A minibinder against a tick RNA-binding domain-containing protein

The target was an RNA-binding domain-containing protein from ticks (Ixodoidea).

Target sequence: MLKFAISDLLILGQRLCASGDKFLGGDGTYVQNGYIYASLAGLIKILRQKDMKTLVEVQRCTSQNVPAPGNIVTVKVTSVTPRFCKCSILAIEECELWEPFRGIIRKEDVRELEKDTVEMHKSYRTGDIVLARVISIGDALSYYLSTAENKLGVVVAVGPLGIPMVPVSWTAMQCPVSSIREFRKVAKLGPVT

Starting minibinder sequence: PSREKREIIRKIMDKFDFIASKYAGFFSPSAISEVIRYQLRFLDIDVPEDASKEEIIRELSKRSLKDLKMVYRILRFAFPN

Co-folded model of the target and the binder:
């Protein structure tokens, strides 16, 4: 059995497992003295082979996935001001990121209608998990994001007790313990068009 | 259902068990159920408070692999181990 979790980063020369009938070294590995070693820094990749053998590879961490206009991203809110909200982009579509990108949701990008009456502190709070769409590349290594679609918005919010809240409307969530309600721009998932 | 789909459903149910276990001493069963049922509503699944695990698994099995992966990703970000 391999000694590492699949998500672990490997370094050059790190011993992975014994070479033998069950485990073969592939790309990014070398065999020495009956053991398989990483020949480059990267992530372990395990491929099931025919004949009950397992191919062990190391894949270089050179993914170049960057946010692009139209992508759905999963973000965590890092700060909220009256005119915009700063976020850390944690995933692009279904791909989790190793290194987060910075995102900004502007007041005009919170919802489709009544943009002038948006209050940022009633839409997002620090720590919220939000689904958003990338709309453009901004300045200073930041991306402009939008929740102006019904399916986008806050999907997880933690209340003042550190407890996940539940939605009670399109604009509010409630702590299930304290019954305190807080405003959020709530994502409306499911068959809503 | 495919092996990948059954595996992701198992992981989702493991996360629901984790949430229930983590908060069992602090929240009523009703409050824990409401948090879990909210996560199911991301998949347009509306189950009664007393829904069994088997009922939830049956409803999850009706959803696409893409939608199940999205829900599991959200659960991992929101409720890390």
């Amino acid at each position: 059995m391999l000694k590492f979790a699949i998500s672990d980063l490997l370094i050059l020369g790190q011993r992975l497992c014994a070479s033998g009938d069950k485990f073969l070294g592939g790309d990014g590995t070398y065999v020495q003295n009956g053991y398989i070693y990483a020949s480059l820094a990267g992530l372990i990749k395990i491929l099931r082979q025919k004949d009950m053998k397992t191919l062990v590879e190391v894949q270089r961490c050179t993914s170049q996935n960057v946010p692009a206009p139209g992508n759905i991203v999963t973000v965590k809110v890092t700060s909220v001001t009256p005119r915009f909200c700063k976020c850390s982009i944690l995933a692009i579509e279904e791909c989790e990121l190793w290194e987060p990108f910075r995102g900004i949701i502007r007041k005009e990008d919170v919802r489709e209608l009544e943009k002038d009456t948006v209050e940022m502190h009633k839409s997002y709070r620090t720590g919220d998990i939000v689904l958003a769409r990338v709309i453009s590349i901004g300045d200073a290594l930041s991306y402009y994001l939008s929740t102006a679609e019904n399916k986008l918005g806050v999907v997880v919010a933690v209340g003042p007790l550190g407890i996940p809240m539940v939605p009670v409307s399109w604009t509010a969530m409630q702590c299930p313990v304290s019954s305190i309600r807080e405003f959020r721009k709530v994502a409306k998932l499911g068959p809503v068009t | 259902p495919s092996r990948e789909k059954r595996e992701i459903i198992r992981k989702i149910m493991d996360k629901f068990d984790f949430i229930a276990s983590k908060y069992a001493g602090f929240f009523s069963p009703s409050a824990i159920s409401e948090v879990i049922r909210y996560q199911l509503r991301f998949l347009d699944i509306d189950v009664p408070e007393d829904a069994s695990k088997e009922e939830i698994i049956r409803e999850l099995s009706k959803r696409s692999l893409k939608d199940l992966k999205m829900v599991y990703r959200i659960l991992r970000f929101a409720f890390p181990n």

All structures and binding effects described here were computed, and would need experiments to confirm them.

Relative to the starting design, which served as the first baseline, E34W and V35F together did not appreciably alter the predicted association with the target. Both placed aromatic side chains on binder helix 2. Neither design could be positioned reliably on the target, so there were no contacts to compare, and the pair was set aside.

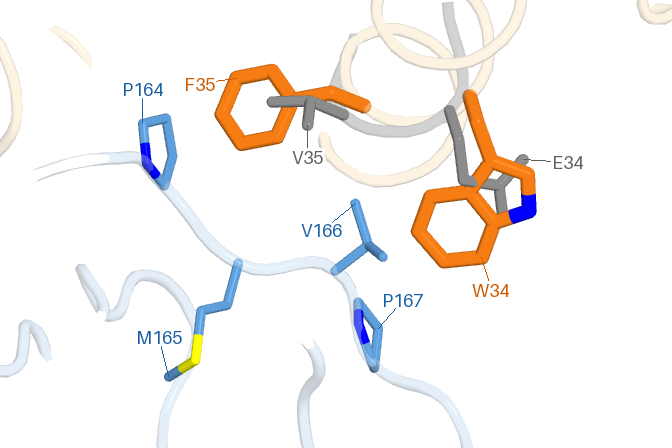
E34W and V35F near target P164, M165, V166 and P167, with the old binder laid onto the new pose, old side chains in gray, new ones in orange and target residues in blue. Only one of the repeated predictions is pictured each time, with dashes for its possible hydrogen bonds; a bond that most other predictions lack is treated as absent in the text.

The R73L substitution in binder helix 4 greatly helped predicted binding. The binder now took up a defined position, with its L73 against target E94 and E96. Arginine might seem the natural partner for glutamates, but their side chains also have hydrocarbon stems, which leucine may have fitted better. This mutant became the baseline.

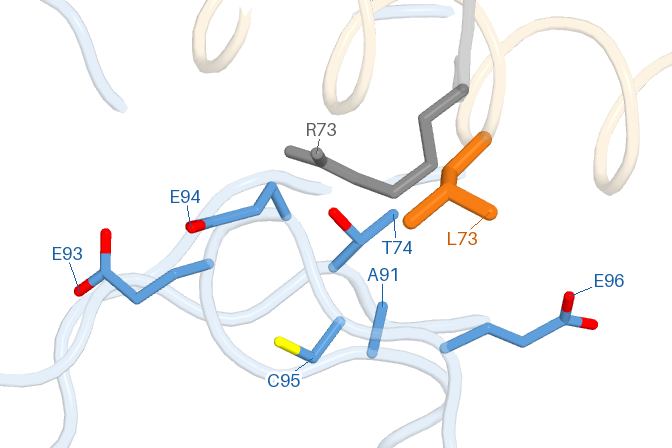
R73L beside target E93, E94, C95 and E96.

With F77Y in place, the binder was expected to bind less well. On helix 4, its F77 had rested against target T74, L90, A91 and E96. Tyrosine added hydrogen bonds to the target's L90 backbone and to E96, but lost contact with A91. The new bonds perhaps failed to repay the cost of taking a hydroxyl out of water, and phenylalanine was retained.

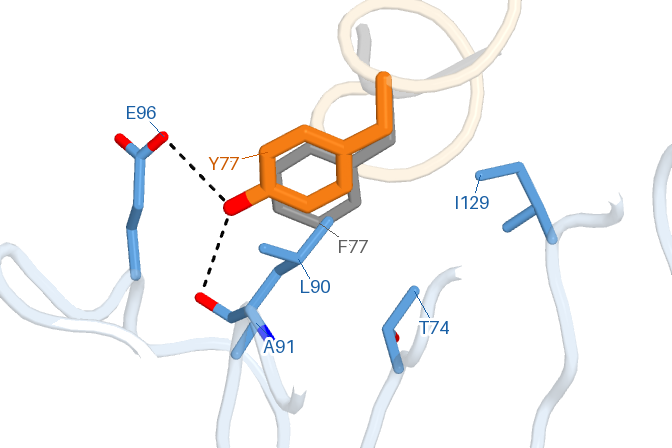
F77Y among target T74, L90, A91, E96 and I129.

Compared with the baseline, E34L with K66S weakened the modelled association and was dropped. Leucine on binder helix 2 touched target V166, as glutamate had. On helix 4, serine gave up the lysine's salt bridge to target E93 and only grazed E94, while binder Y38 lost its hydrogen bond to the target V155 backbone. These polar losses offered a likely explanation, although the substitutions were not tested separately.

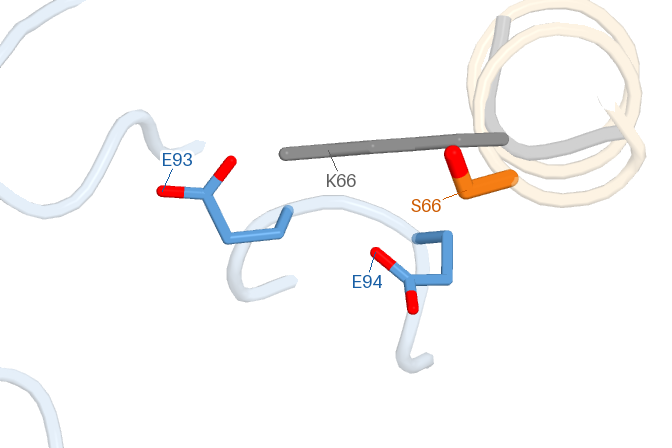
K66S opposite target E93 and E94.

The R41I substitution in binder helix 2 was roughly neutral for predicted binding. Arginine and isoleucine both lay against target L189, suggesting that this contact needed hydrocarbon surface more than charge. Packing shifted elsewhere, with binder Y38 exchanging target V155 and V166 for M173, and the baseline stood.

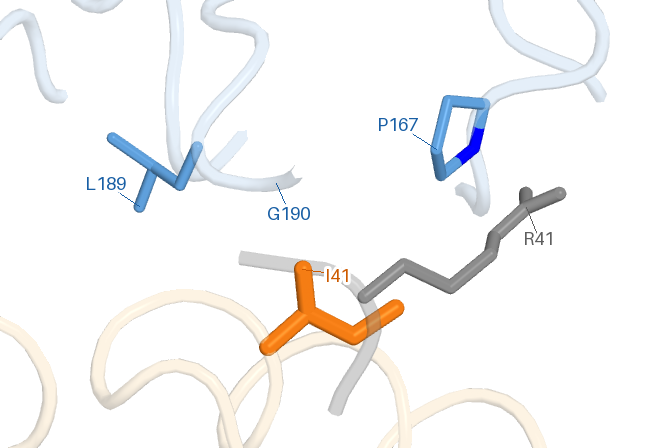
R41I near target P167, L189 and G190.

A mutant carrying F77I was predicted to bind worse and was not kept. Isoleucine still met target L90 and newly reached I129, but lost T74, A91 and E96. Binder Y38 also lost packing against target V166 and L189. A compact, branched side chain apparently could not cover the patch spanned by the flat ring.

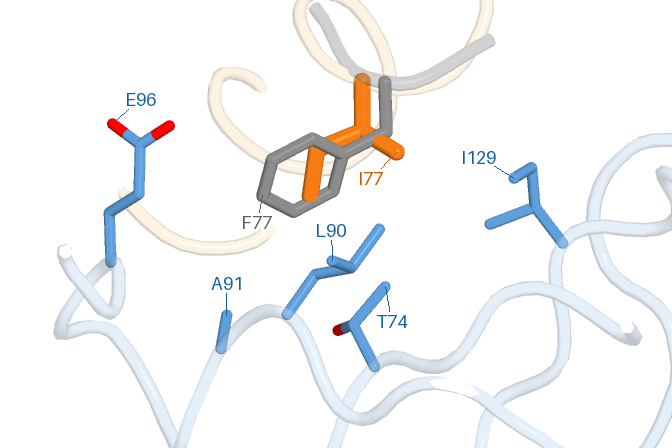
F77I among target T74, L90, A91, E96 and I129.

Relative to the baseline, F26Q with A78G greatly strengthened the predicted association. Binder F26, in a loop, had made no lasting target contact, and glutamine only brushed target I163 and V177. On helix 4, binder A78 had pressed against target V156, whereas glycine lay lightly against I129 and V156. The clearer gains came elsewhere: binder F27 met target P176, binder Y38 met target M173, and binder Q39 hydrogen-bonded to the target V155 backbone. Removing bulk may have let the surfaces settle together, though neither substitution could be credited alone. Both joined the baseline.

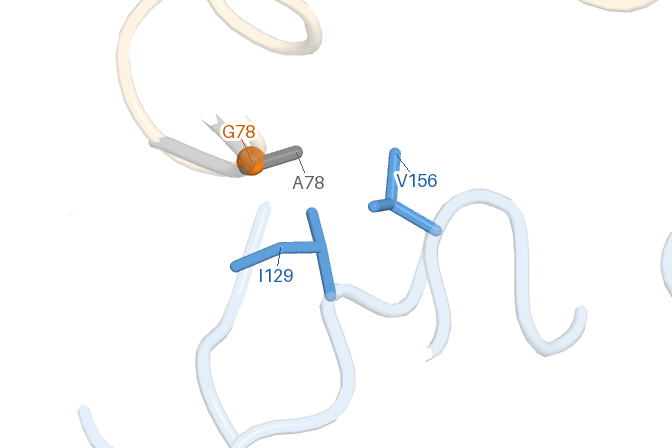
A78G near target I129 and V156, with the old binder laid onto the new pose.

The F77L substitution hurt computed binding and was rejected. Leucine kept target T74 and L90 but lost A91 and E96, and hydrogen bonds from binder Y38 and R41 to the target backbone disappeared. As with isoleucine, hydrophobicity alone seemed insufficient without the shape and reach of phenylalanine.

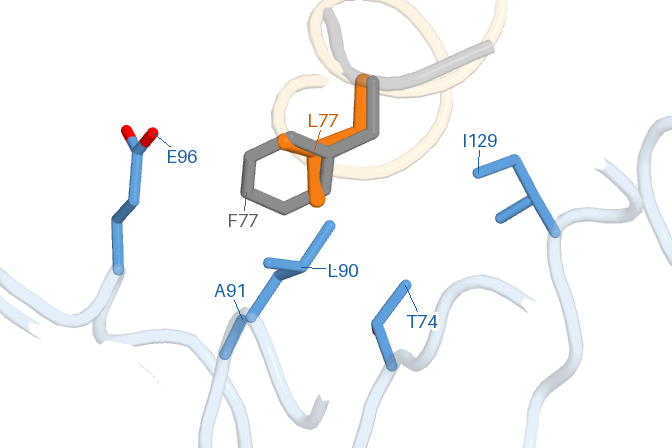
F77L among target T74, L90, A91, E96 and I129.

With Y38L and F42I in helix 2, the binder was expected to hold the target less well. Its Y38 had hydrogen-bonded to the target V155 backbone and spread over V155, V166, P167, M173 and L189, whereas leucine reached only P167. Binder I42 kept target V155 and L189 but lost the packing and backbone hydrogen bond with V192. The broader loss pointed toward the tyrosine, without isolating it. Neither substitution was kept.

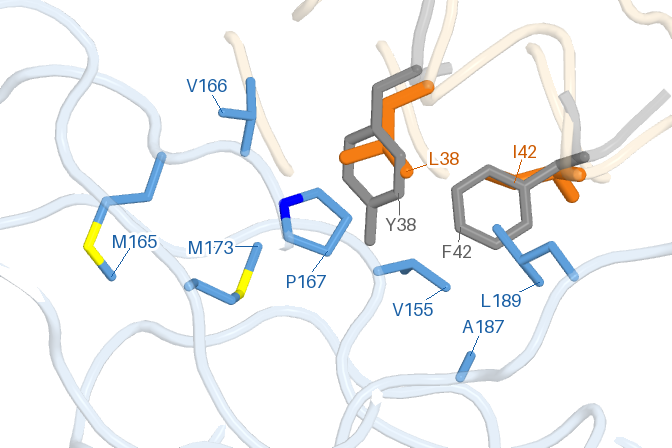
Y38L and F42I facing target V155, V166, P167, M173 and L189.

Against the same baseline, Q39V with L43T sharply weakened the predicted association and was discarded. Valine could not reproduce the hydrogen bond from binder Q39 to the target V155 backbone, and threonine lost the faint contact of binder L43 with target G190. Neighboring binder residues lost packing on target M173, P191 and V192. Both new side chains branch at the beta carbon, which helices tend to disfavor, so a disturbance of helix 2 may have contributed.

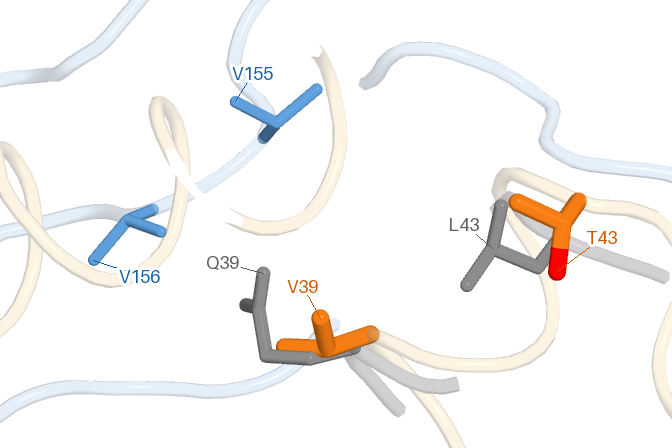
Q39V and L43T near target V155 and V156.

The F42L substitution was about neutral for modelled binding and was not adopted. Leucine held target V155 but lost L189 and V192, including the backbone hydrogen bond to the latter. Binder Q39 lost its hydrogen bond too, suggesting that this bond alone did not account for the previous mutant's large decline.

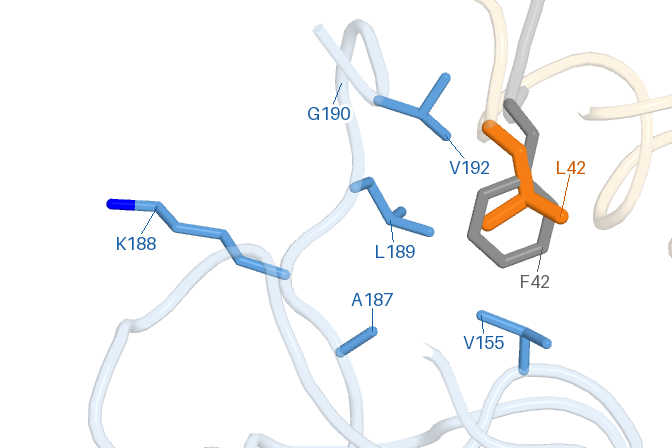
F42L near target V155, A187, L189 and V192.

With F27M in the loop before helix 2, the binder was predicted to bind better, and this mutant became the baseline. Methionine preserved the contacts with target I163, P164 and V177 while giving up P176. Its flexible chain may have conformed more easily to these nonpolar target loops, but the contacts themselves did not explain the gain.

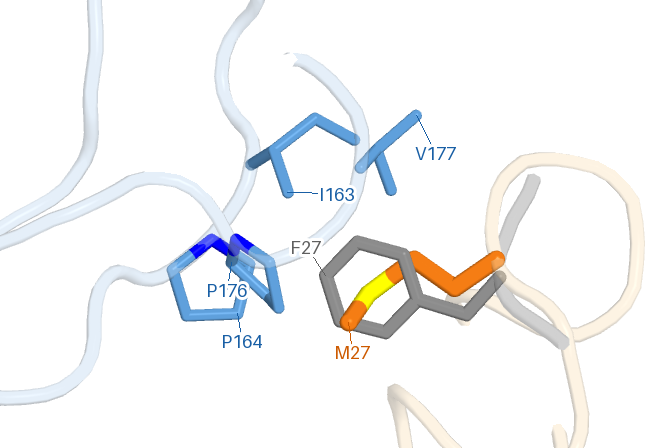
F27M among target I163, P164, P176 and V177.

Relative to this baseline, E34F weakened the computed association, so glutamate stayed. Either side chain touched target V166, but in the mutant binder Y38 lost both its packing and its hydrogen bond with target V155, and binder M27 lost target V177. The bulky ring may have nudged helix 2 out of position.

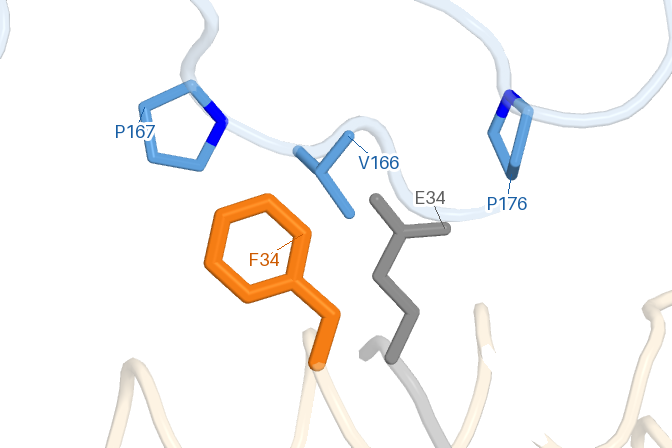
E34F beside target V166, P167 and P176.

The combination of F77N and F79L hurt predicted binding and was not carried forward. Binder N77 gained a hydrogen bond from its backbone to target K76, but kept only L90 of the ring's former partners. In the adjoining loop, binder L79 still met target V156 and P164. Position 77 was therefore the likelier cause, although contacts also shifted elsewhere and the two effects were not separated.

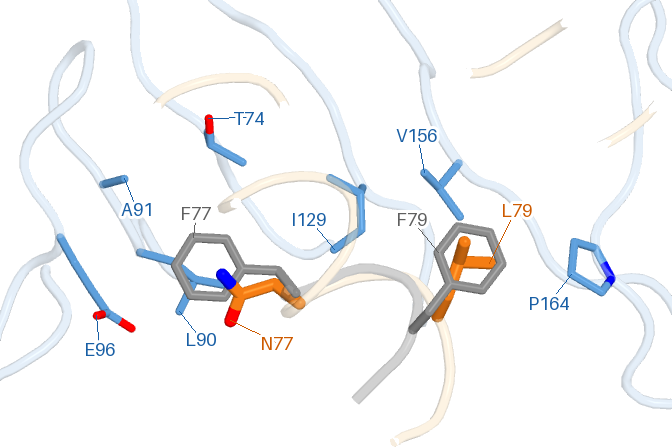
F77N and F79L with target T74, L90, A91, E96, V156 and P164.

With R76K in helix 4, the binder was expected to bind about as well as before. Lysine maintained the salt bridge to target E96 and added some packing against it. Either positive side chain seemed to serve, and the baseline kept arginine.

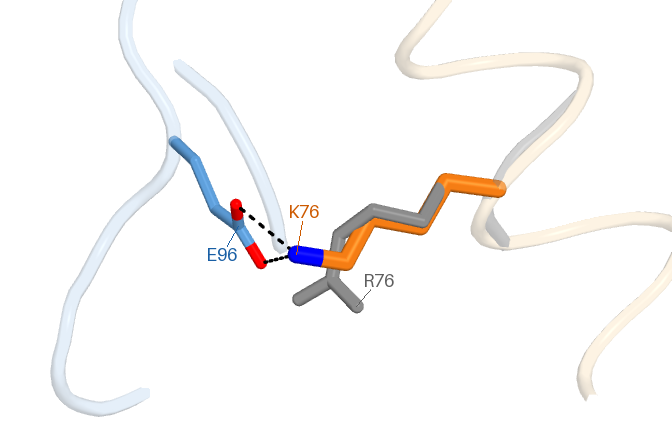
R76K beside target E96.

Compared with the baseline, F42R left the predicted association essentially unchanged and was not adopted. Arginine lost target L189 and V192, but lay against V155 and hydrogen-bonded to its backbone, perhaps in compensation. Together with the leucine mutant, this suggested that binder position 42 did not require a ring.

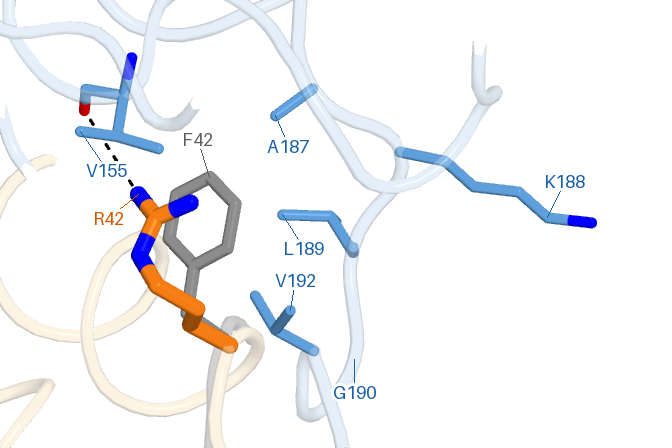
F42R near target V155, A187, L189 and V192.

The M70I substitution in binder helix 4 made little difference to computed binding. Isoleucine stayed against target E93 and E94 but lost I72 and V192, while binder Y23 gained contact with target I163. The longer reach of methionine appeared dispensable, though it remained in the baseline.

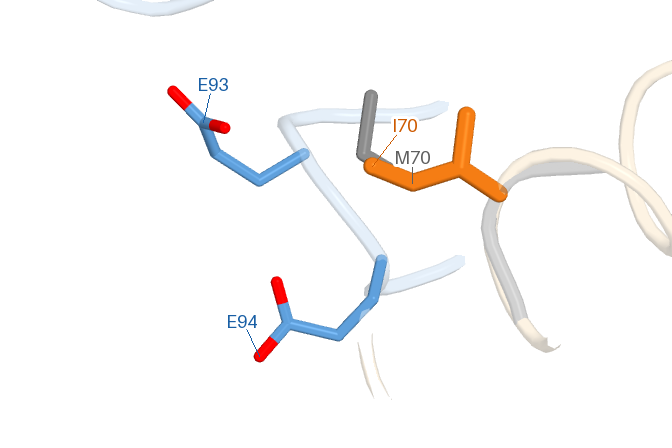
M70I near target E93 and E94, with the old binder laid onto the new pose.

A mutant bearing Q39Y was predicted to bind much like the baseline. From helix 2, tyrosine preserved the hydrogen bond to the target V155 backbone and added packing on V156. Neighboring binder Y38 lost its packing on target V155, possibly offsetting the gain, and glutamine was retained.

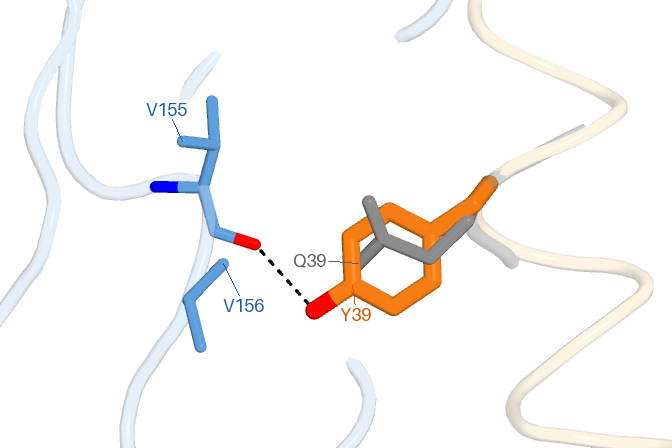
Q39Y beside target V155 and V156.

The best design overall carried F26Q, F27M, R73L and A78G. It had a confidently modelled interface and was predicted to bind far better than the starting design.

Final minibinder sequence: PSREKREIIRKIMDKFDFIASKYAGQMSPSAISEVIRYQLRFLDIDVPEDASKEEIIRELSKRSLKDLKMVYLILRFGFPN

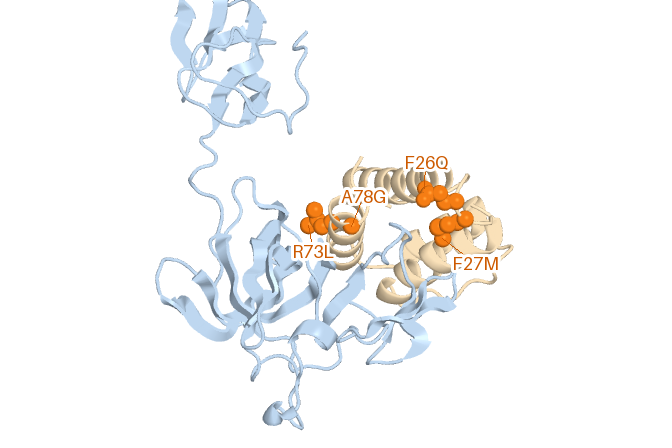
The whole final complex, with the target in pale blue, the binder in pale orange and the side chains that differ from the start as orange spheres.

On binder helix 4, the predictions favored phenylalanine at 77 for the patch formed by target T74, L90, A91 and E96, and leucine over arginine at 73. Positive side chains at binder 66 and 76 paired with target E93 and E96, respectively. On helix 2, binder Y38 combined broad nonpolar packing with a hydrogen bond to the target V155 backbone, and every mutant that lost this bond was predicted to bind worse. Binder position 39 accepted glutamine or tyrosine, both able to bond to the same target residue. Methionine was preferred at binder 27, facing target I163, P164 and V177, and binder Q26 and G78 were favored as a pair. Binder positions 41, 42 and 70 tolerated the single substitutions tried.

The predictions argued against shrinking or hydroxylating the binder's ring at 77 and against phenylalanine at 34. They also disfavored the pairs that removed binder K66 or Y38 and, most strongly, beta-branched residues at 39 and 43 together. Added bulk or an extra hydrogen bond did not reliably improve predicted binding, which seemed to depend more on letting helices 2 and 4 sit against the target at once.